User: Which surface of the target, a cupin 2 conserved barrel domain-containing protein from leotiomyceta, does this nanobody cover?

Target: MTLGLFHSSRTSATPYVYSVKRMVNPDRNDNILRTHSSMSSTKTTSRAEDEKTVREWGFNHVFTWTDGPLVHYPPHSHSGLTTHLIRQGSLTITYPRDSNPTKEKFGAGARIDVPASKVHEVWMGNEGCEYVIGE

Starting nanobody: EVQLVESGGGLVQPGGSLRLSCAASGSIYRIIRMAWYRQAPGKGRELVAGINSGGSISYADSVKGRFTISRDNAKNTLYLQMNSLRPEDTAVYYCAFLLILSAGDPAPDYWGQGTLVTVSS

The predicted pose of the binder on its target:
């Protein structure tokens, strides 16, 4: 399954499309590599597998968080780069200090990087959101 | 300057209970999240339980049904009630708050120094 909303071009980074639900390489826009055995390749990756993936991206402090429906994080920023790998549900993010801010919604499989010191605001979707944070 | 101080750790038998507290002091504009993490010897740090400003709560699968996170916003204090403790719960437990000190400022996590929980007979 591809949860590709258009990658966010409103971050300082070049937009990325990360394929979906598993096996996303952060340095590549490698579409998910398929594994092809007689076993189903549609198994959902575990929380531990996704946390390992985010650690392999180079983040030292990695954890998974679940927020309920419509949870709102007001405008804030972090001193370092942060990443968010969405496991389930969705979130919407905006960068209110951009010239023409827009809201972008992201679902499971998406990787969202927020640059150091970039002010952002987030709303969790109607179904909530589970995501892996790397810092 | 914000400080987080954990308390309530100790030695307890399997099946026992402990209640951890984490008190935040200092000038705080807004608390976005509060969480308990733990780190056993030779292991990475893992989330145990967390609660955000909107009241959403998250638990690690290994502690669901046994641990309860709660908060007292008036005292900027986070709690973890740990029941039915097992030897594998042995770890240093850390609290961490995601704090905004001033509108628009960076909000790094603030961490306590940790409190040791040992579960053994």
């Amino acid at each position: 399954m591809t949860l590709g909303l258009f990658h966010s071009s409103r971050t300082s980074a070049t937009p990325y499309v990360y394929s979906v639900k598993r096996m996303v390489n952060p340095d590549r826009n490698d579409n998910i590599l398929r594994t092809h055995s007689s076993m189903s390749s549609t198994k959902t990756t575990s929380r531990a597998e996704d946390e390992k993936t985010v650690r392999e991206w180079g983040f030292n402090h990695v954890f998974t968080w679940t927020d309920g429906p419509l949870v709102h994080y007001p405008p804030h920023s972090h001193s370092g780069l942060t990443t968010h790998l969405i496991r389930q549900g969705s979130l919407t993010i905006t960068y209110p200090r951009d010239s023409n801010p827009t809201k972008e919604k992201f679902g499971a499989g998406a990787r969202i990087d927020v640059p150091a010191s970039k002010v952002h605001e987030v709303w969790m979707g109607n179904e909530g959101c589970e995501y892996v944070i790397g810092e | 300057e914000v400080q987080l101080v954990e308390s309530g750790g100790g030695l307890v038998q399997p099946g026992g209970s402990l209640r951890l507290s984490c008190a935040a002091s200092g000038s705080i504009y807004r608390i976005i999240r509060m969480a308990w993490y733990r780190q056993a010897p030779g292991k990475g740090r893992e989330l145990v339980a967390g609660i955000n400003s909107g009241g959403s709560i998250s638990y690690a699968d290994s502690v669901k049904g046994r641990f309860t996170i709660s908060r007292d916003n008036a005292k900027n204090t986070l709690y973890l009630q740990m029941n039915s403790l097992r030897p594998e719960d042995t770890a240093v437990y850390y609290c961490a708050f995601l704090l905004i000190l001033s509108a628009g400022d960076p909000a790094p996590d603030y961490w306590g120094q940790g409190t040791l929980v040992t579960v053994s007979s």

Model: It covers strands bearing the target's aromatic Phe63, Trp65 and Tyr73, plus the loop from Pro74 to His78. The binder's Arg33, Ala35, Tyr37 and Leu47 lie against the aromatic patch, while CDR2 hydrogen-bonds near target Asp67 and Gly68. All structures and effects of swaps here are computed, not measured. Each round is compared with the parent, the best design so far.

User: What does Arg30Ser do in the binder's CDR1?

Model: Arg30 rests against target Pro74. The swap is predicted to be tolerated, with no real gain, so the parent stays. Serine makes no lasting contact, which suggests that the arginine's packing is dispensable.

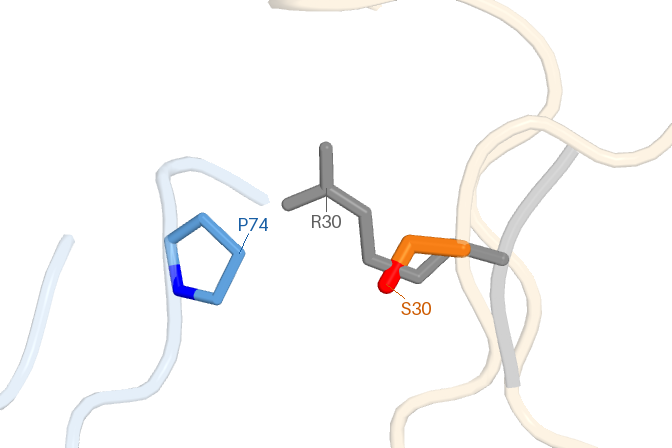
Arg30Ser beside target Pro74, with the old side chain gray, the new one orange and target residues blue. The close-ups each come from a single predicted structure, whose polar contacts are dashed; the text follows the consensus of the predictions, so the two can differ.

User: And Ser56Lys in CDR2?

Model: Ser56 hydrogen-bonds to the backbone of target Gly68. Predicted affinity decreases. The variant has no reliable placement, but a long, flexible lysine may be unable to reproduce that close bond.

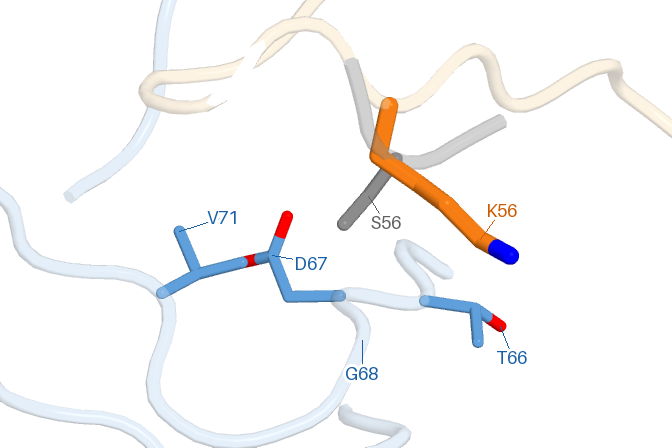
Ser56Lys near target Asp67 and Gly68.

User: What about Leu98Tyr with Ala107His in CDR3?

Model: Leu98 lies against target His78, and Ala107 grazes target Ser77. The pair is predicted to be severely damaging, leaving the binding geometry uncertain. Either ring could crowd the target loop, and their effects cannot be separated here.

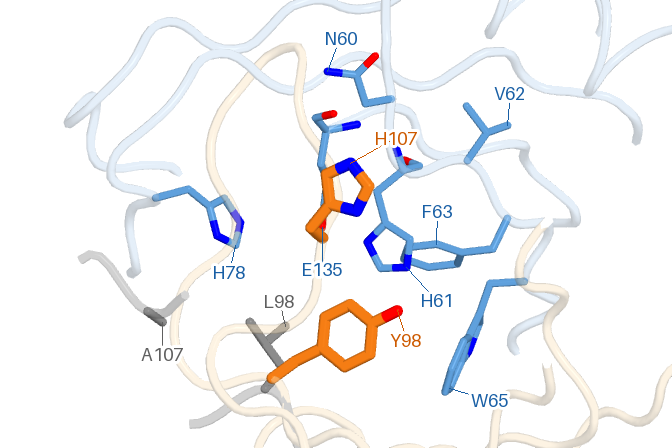
Leu98Tyr and Ala107His overlaid on the parent's pose, with target Phe63, Trp65 and His78.

User: How does Pro106Arg fare?

Model: Pro106, in CDR3, only brushes target Ser77. Predicted binding is much weaker, and no convincing complex emerges. So light a contact doesn't explain the loss; perhaps proline's rigidity shapes CDR3, or arginine is too large here.

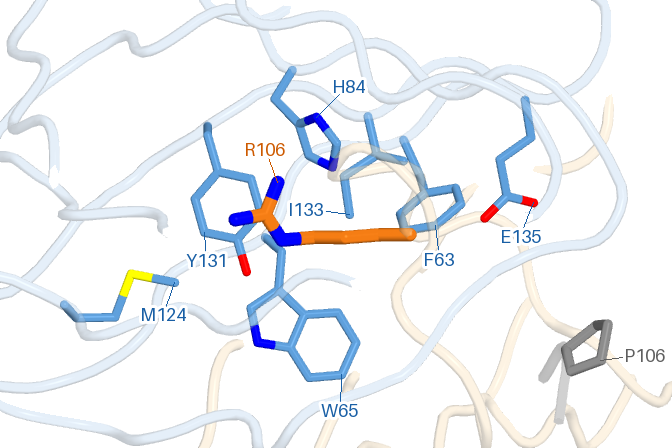
Pro106Arg overlaid on the parent's pose, with target Trp65, Tyr131 and Glu135.

User: What if Leu98Phe is made alone?

Model: This replaces the leucine against target His78. By the model, the variant is far less likely to bind. Its contacts are unresolved, but phenylalanine lacks tyrosine's hydroxyl, so aromatic bulk itself seems a poor fit.

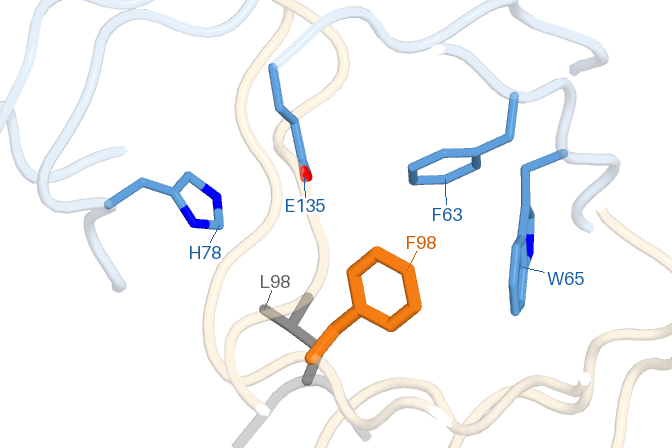
Leu98Phe overlaid on the parent's pose, with target Phe63, Trp65 and His78.

User: And Ser56Ile?

Model: The serine's bond to target Gly68 is again at stake. The swap is predicted to be damaging. No dependable pose results, though isoleucine's side chain cannot hydrogen-bond, which may explain the loss.

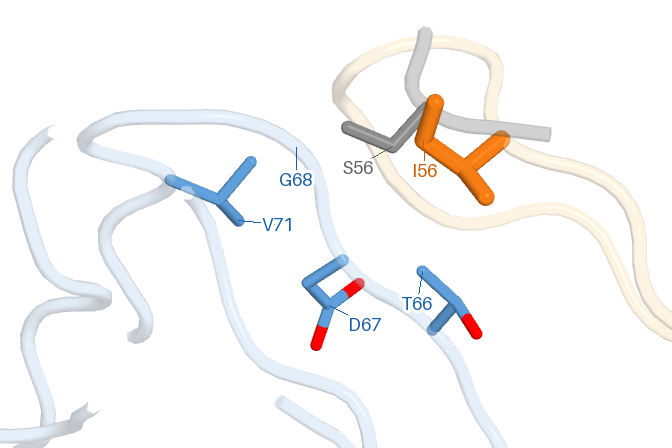
Ser56Ile near target Asp67, Gly68 and Val71.

User: What does Asp109Lys do?

Model: Asp109, in CDR3, sits near target Glu135, another negative charge. Predicted affinity is essentially unchanged, and the swap is not kept. Lysine only skims Glu135, so the repulsion probably costs little and reversing the charge buys little.

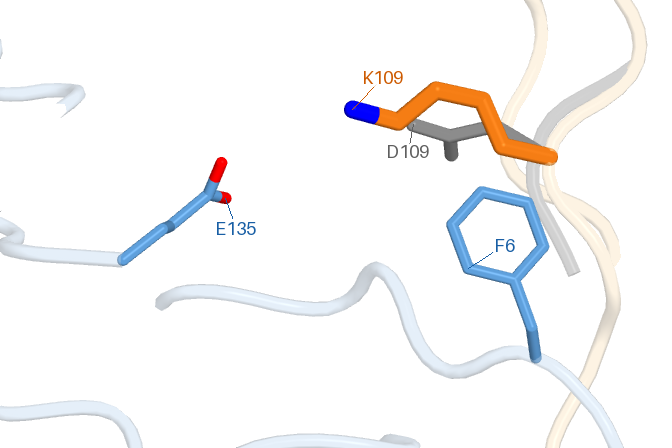
Asp109Lys with target Phe6 and Glu135, the parent overlaid on the variant's pose.

User: How about Arg33Leu, Gly50Ser, Ile51Arg and Asp105Glu together?

Model: Arg33, in CDR1, lies against target Trp65 and Tyr73 and hydrogen-bonds to Tyr73 and Tyr131. The binder's Gly50 and Ile51 graze Trp65, while its Asp105 has no stable partner. Predicted affinity decreases sharply, with no trustworthy pose. Losing arginine's bonds is one plausible cause, but no swap is isolated.

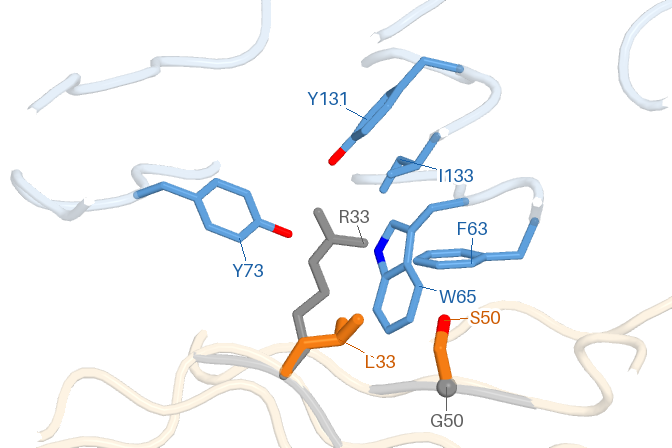
Arg33Leu and Gly50Ser overlaid on the parent's pose, with target Trp65, Tyr73 and Tyr131.

User: And Arg30Ser, Ser56Asn, Ser58Asn and Asp105Glu?

Model: Arg30 meets target Pro74, Ser56 bonds to target Gly68, Ser58 skims target Thr64 through Thr66, and Asp105 is unengaged. Predicted binding is stronger, and all four swaps enter the parent.

Asn56 keeps the Gly68 backbone bond and adds packing against target Asp67. Asn58 leans on target Trp65 and bonds to the Thr66 backbone. Ser30 and Glu105 make no persistent contact, and binder Asp109 is no longer near target Glu135. The asparagines are the likeliest contributors, since an amide reaches slightly farther than serine while still hydrogen-bonding, but neither is tested alone.

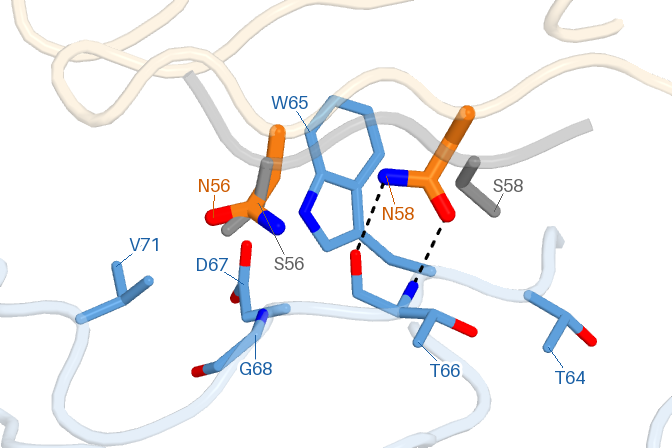
Ser56Asn and Ser58Asn along target Trp65, Thr66, Asp67 and Gly68.

User: What does Gly54Ala do in CDR2?

Model: Gly54 has no consistent contact with the target. The swap is predicted to be advantageous and is carried forward. The new methyl just reaches target Val71, so it may add a little hydrophobic contact or steady the loop by limiting backbone freedom.

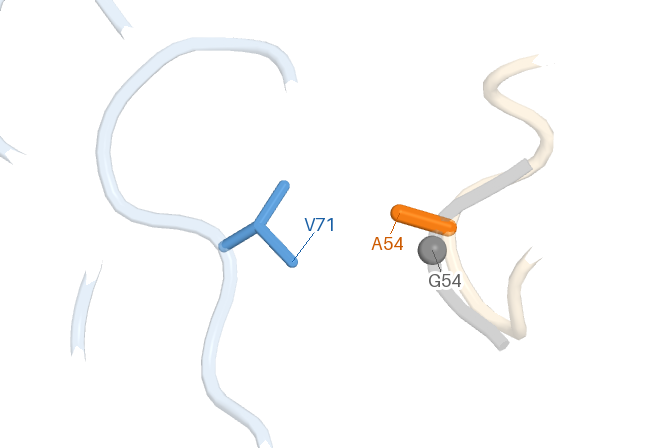
Gly54Ala beside target Val71.

User: What about Ile32Ser, Ala54Trp, Leu98Tyr and Ala107Leu?

Model: In this parent, Ile32 sits against target Tyr73 and Pro74, Ala54 brushes target Val71, and Leu98 meets target His76 and His78. Ala107 forms backbone-to-backbone hydrogen bonds with target Pro75 and Ser77. The combination is far less likely to bind, by the model, and cannot be placed reliably. It removes a hydrophobic contact and adds bulk elsewhere, either of which could be responsible.

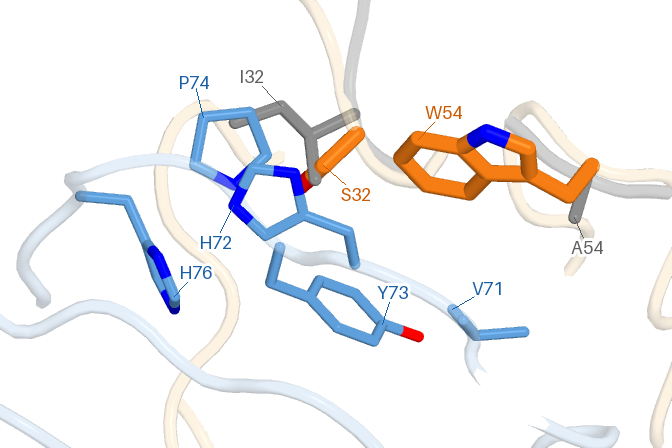
Ala54Trp and Ile32Ser overlaid on the parent's pose, with target Val71, Tyr73 and Pro74.

User: And Ile32Glu, Ile51Ser, Pro106Arg and Ala107Ile?

Model: Ile32 and Ala107 hold the contacts just described, and Ile51 grazes target Trp65. Pro106 now nestles against target Pro75, Arg97 and Val119. This round is predicted to be highly damaging. Without a credible pose the cause is uncertain, but glutamate would bring charge onto a nonpolar patch, and arginine could repel target Arg97.

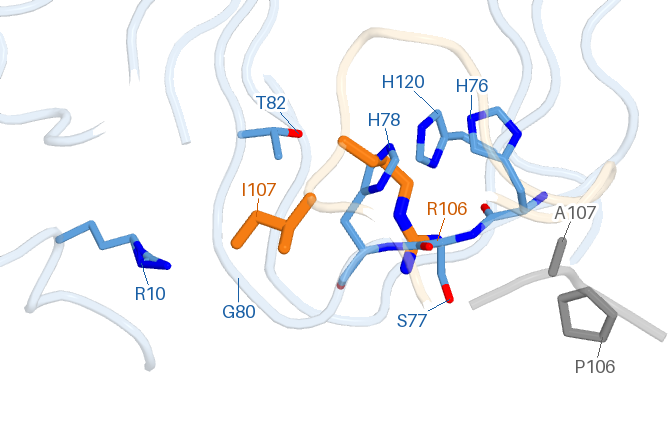
Pro106Arg and Ala107Ile overlaid on the parent's pose, with target His76, Ser77 and His78.

User: How does Pro108Leu fare?

Model: Pro108, in CDR3, lightly touches target Ser77. Predicted affinity increases greatly, making this the parent. Leucine touches Ser77 just as lightly, so local contacts don't explain the gain. Elsewhere, framework Tyr37 gains packing against target His61 and framework Arg45 gains a backbone hydrogen bond to it, while binder Ile100 loses contact with target Pro74. Removing proline's constraint may let the nanobody settle differently.

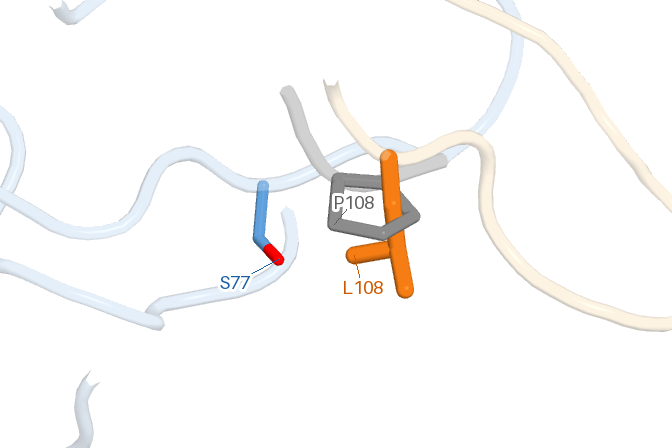
Pro108Leu beside target Ser77.

User: What about Arg33Lys, Ile51Ala, Asn56Arg and Ala107Ser?

Model: Arg33 now rests only on target Trp65, which Ile51 brushes. Asn56 engages target Asp67 and Gly68, and Ala107 adds packing against target His76 to its backbone bonds. Predicted binding is far weaker, with no well-defined complex. Arginine at 56 is a suspect, given the earlier lysine result, though the other swaps may contribute.

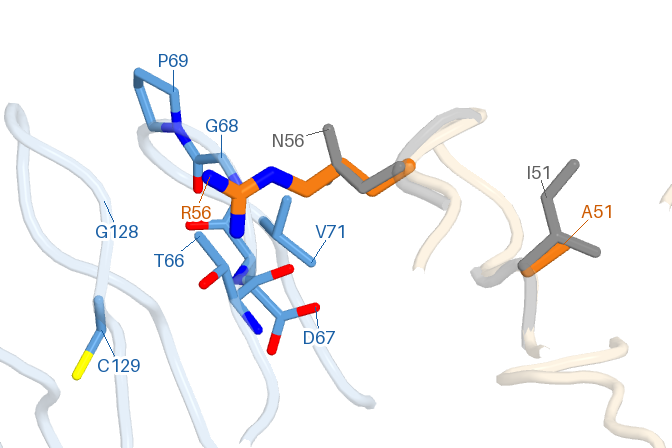
Asn56Arg and Ile51Ala overlaid on the parent's pose, with target Thr66, Asp67 and Gly68.

User: And Ala54Met?

Model: Ala54 just reaches target Val71. Predicted affinity decreases, so alanine stays. Methionine actually packs more fully against Val71, so contact alone doesn't explain this. Fitting a long, flexible side chain here may cost more than it returns.

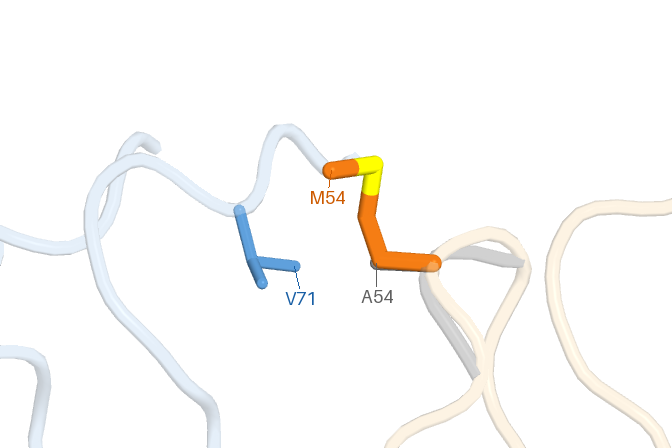
Ala54Met beside target Val71.

User: What do Arg33Lys and Leu99Ile do together?

Model: Arg33 lies on target Trp65, while Leu99, in CDR3, has no regular target partner. The pair is more likely to bind, by the model, and both swaps are kept. Lys33 still lies on Trp65 and Ile99 remains unengaged, so the contacts reveal neither the reason nor which swap matters. Lysine at 33 is therefore unlikely to explain the earlier combination's loss by itself.

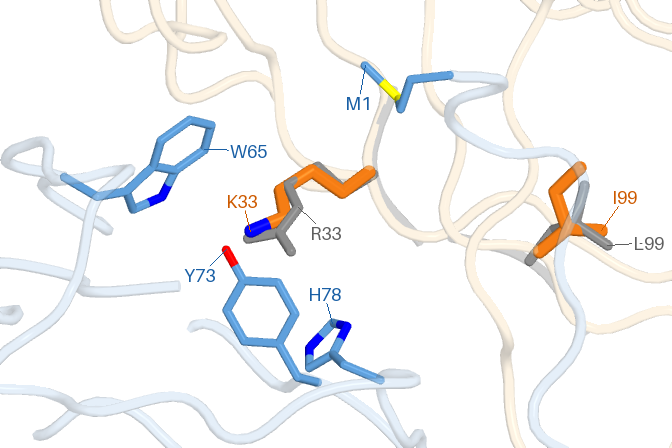
Arg33Lys and Leu99Ile with target Trp65, Tyr73 and His78.

User: And Ile32Tyr, Asn52Asp, Leu108Pro and Tyr110Asn?

Model: Ile32 contacts target Tyr73 and Pro74, Asn52 hydrogen-bonds to target Asp67, Leu108 skims target Ser77, and Tyr110 has no lasting contact. The set is predicted to be very damaging and is dropped. No clear pose emerges, but it undoes the favorable swap at 108 and would put a negative charge beside target Asp67, both plausible costs.

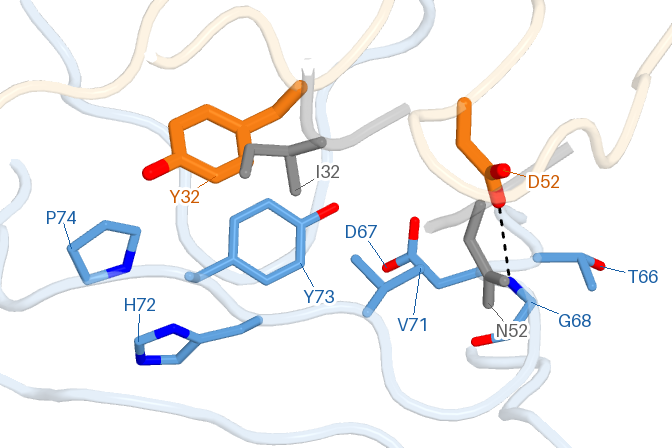
Ile32Tyr and Asn52Asp near target Asp67, Tyr73 and Pro74.

User: Which design is best overall?

Model: The one carrying Arg30Ser, Arg33Lys, Gly54Ala, Ser56Asn, Ser58Asn, Leu99Ile, Asp105Glu and Pro108Leu. Its predicted binding is much stronger than the starting nanobody's, and its interface is modelled with confidence.

Its sequence: EVQLVESGGGLVQPGGSLRLSCAASGSIYSIIKMAWYRQAPGKGRELVAGINSAGNINYADSVKGRFTISRDNAKNTLYLQMNSLRPEDTAVYYCAFLIILSAGEPALDYWGQGTLVTVSS

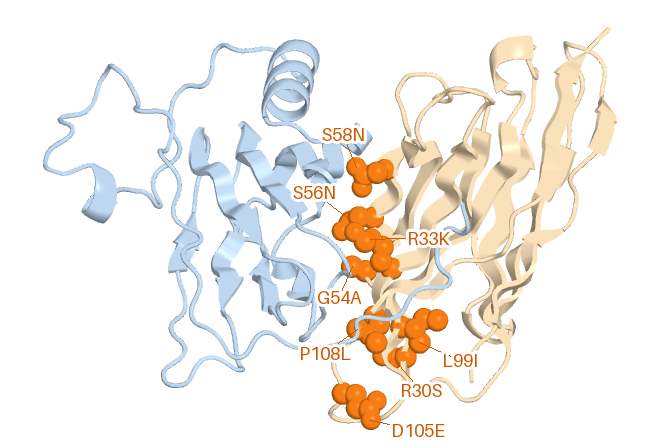
The whole final complex, with the target pale blue, the binder pale orange and side chains that differ from the start as orange spheres.

User: What does this target want from a binder?

Model: The predictions favor nonpolar packing over its aromatic strands: binder Ile32 on target Tyr73 and Pro74, the long stem of Lys33 on target Trp65, and framework Leu47 on target Phe63 and Trp65. The framework also meets target His61 through Tyr37 and Arg45, and its Asp61 forms a salt bridge with target Arg47.

Along target Thr66 to Gly68, they favor compact, neutral hydrogen-bonding side chains, with asparagines at binder positions 52, 56 and 58 and a small alanine at 54. Against the target's Pro74 to His78 loop, they favor a CDR3 with Leu98, Pro106, backbone pairing through Ala107, and leucine rather than proline at 108.

They disfavor lysine or isoleucine at 56, methionine at 54, phenylalanine at 98 and arginine at 106. Replacing binder Ile32, Ile51, Asn52 or Ala107 also looks risky, although that evidence comes only from combined swaps.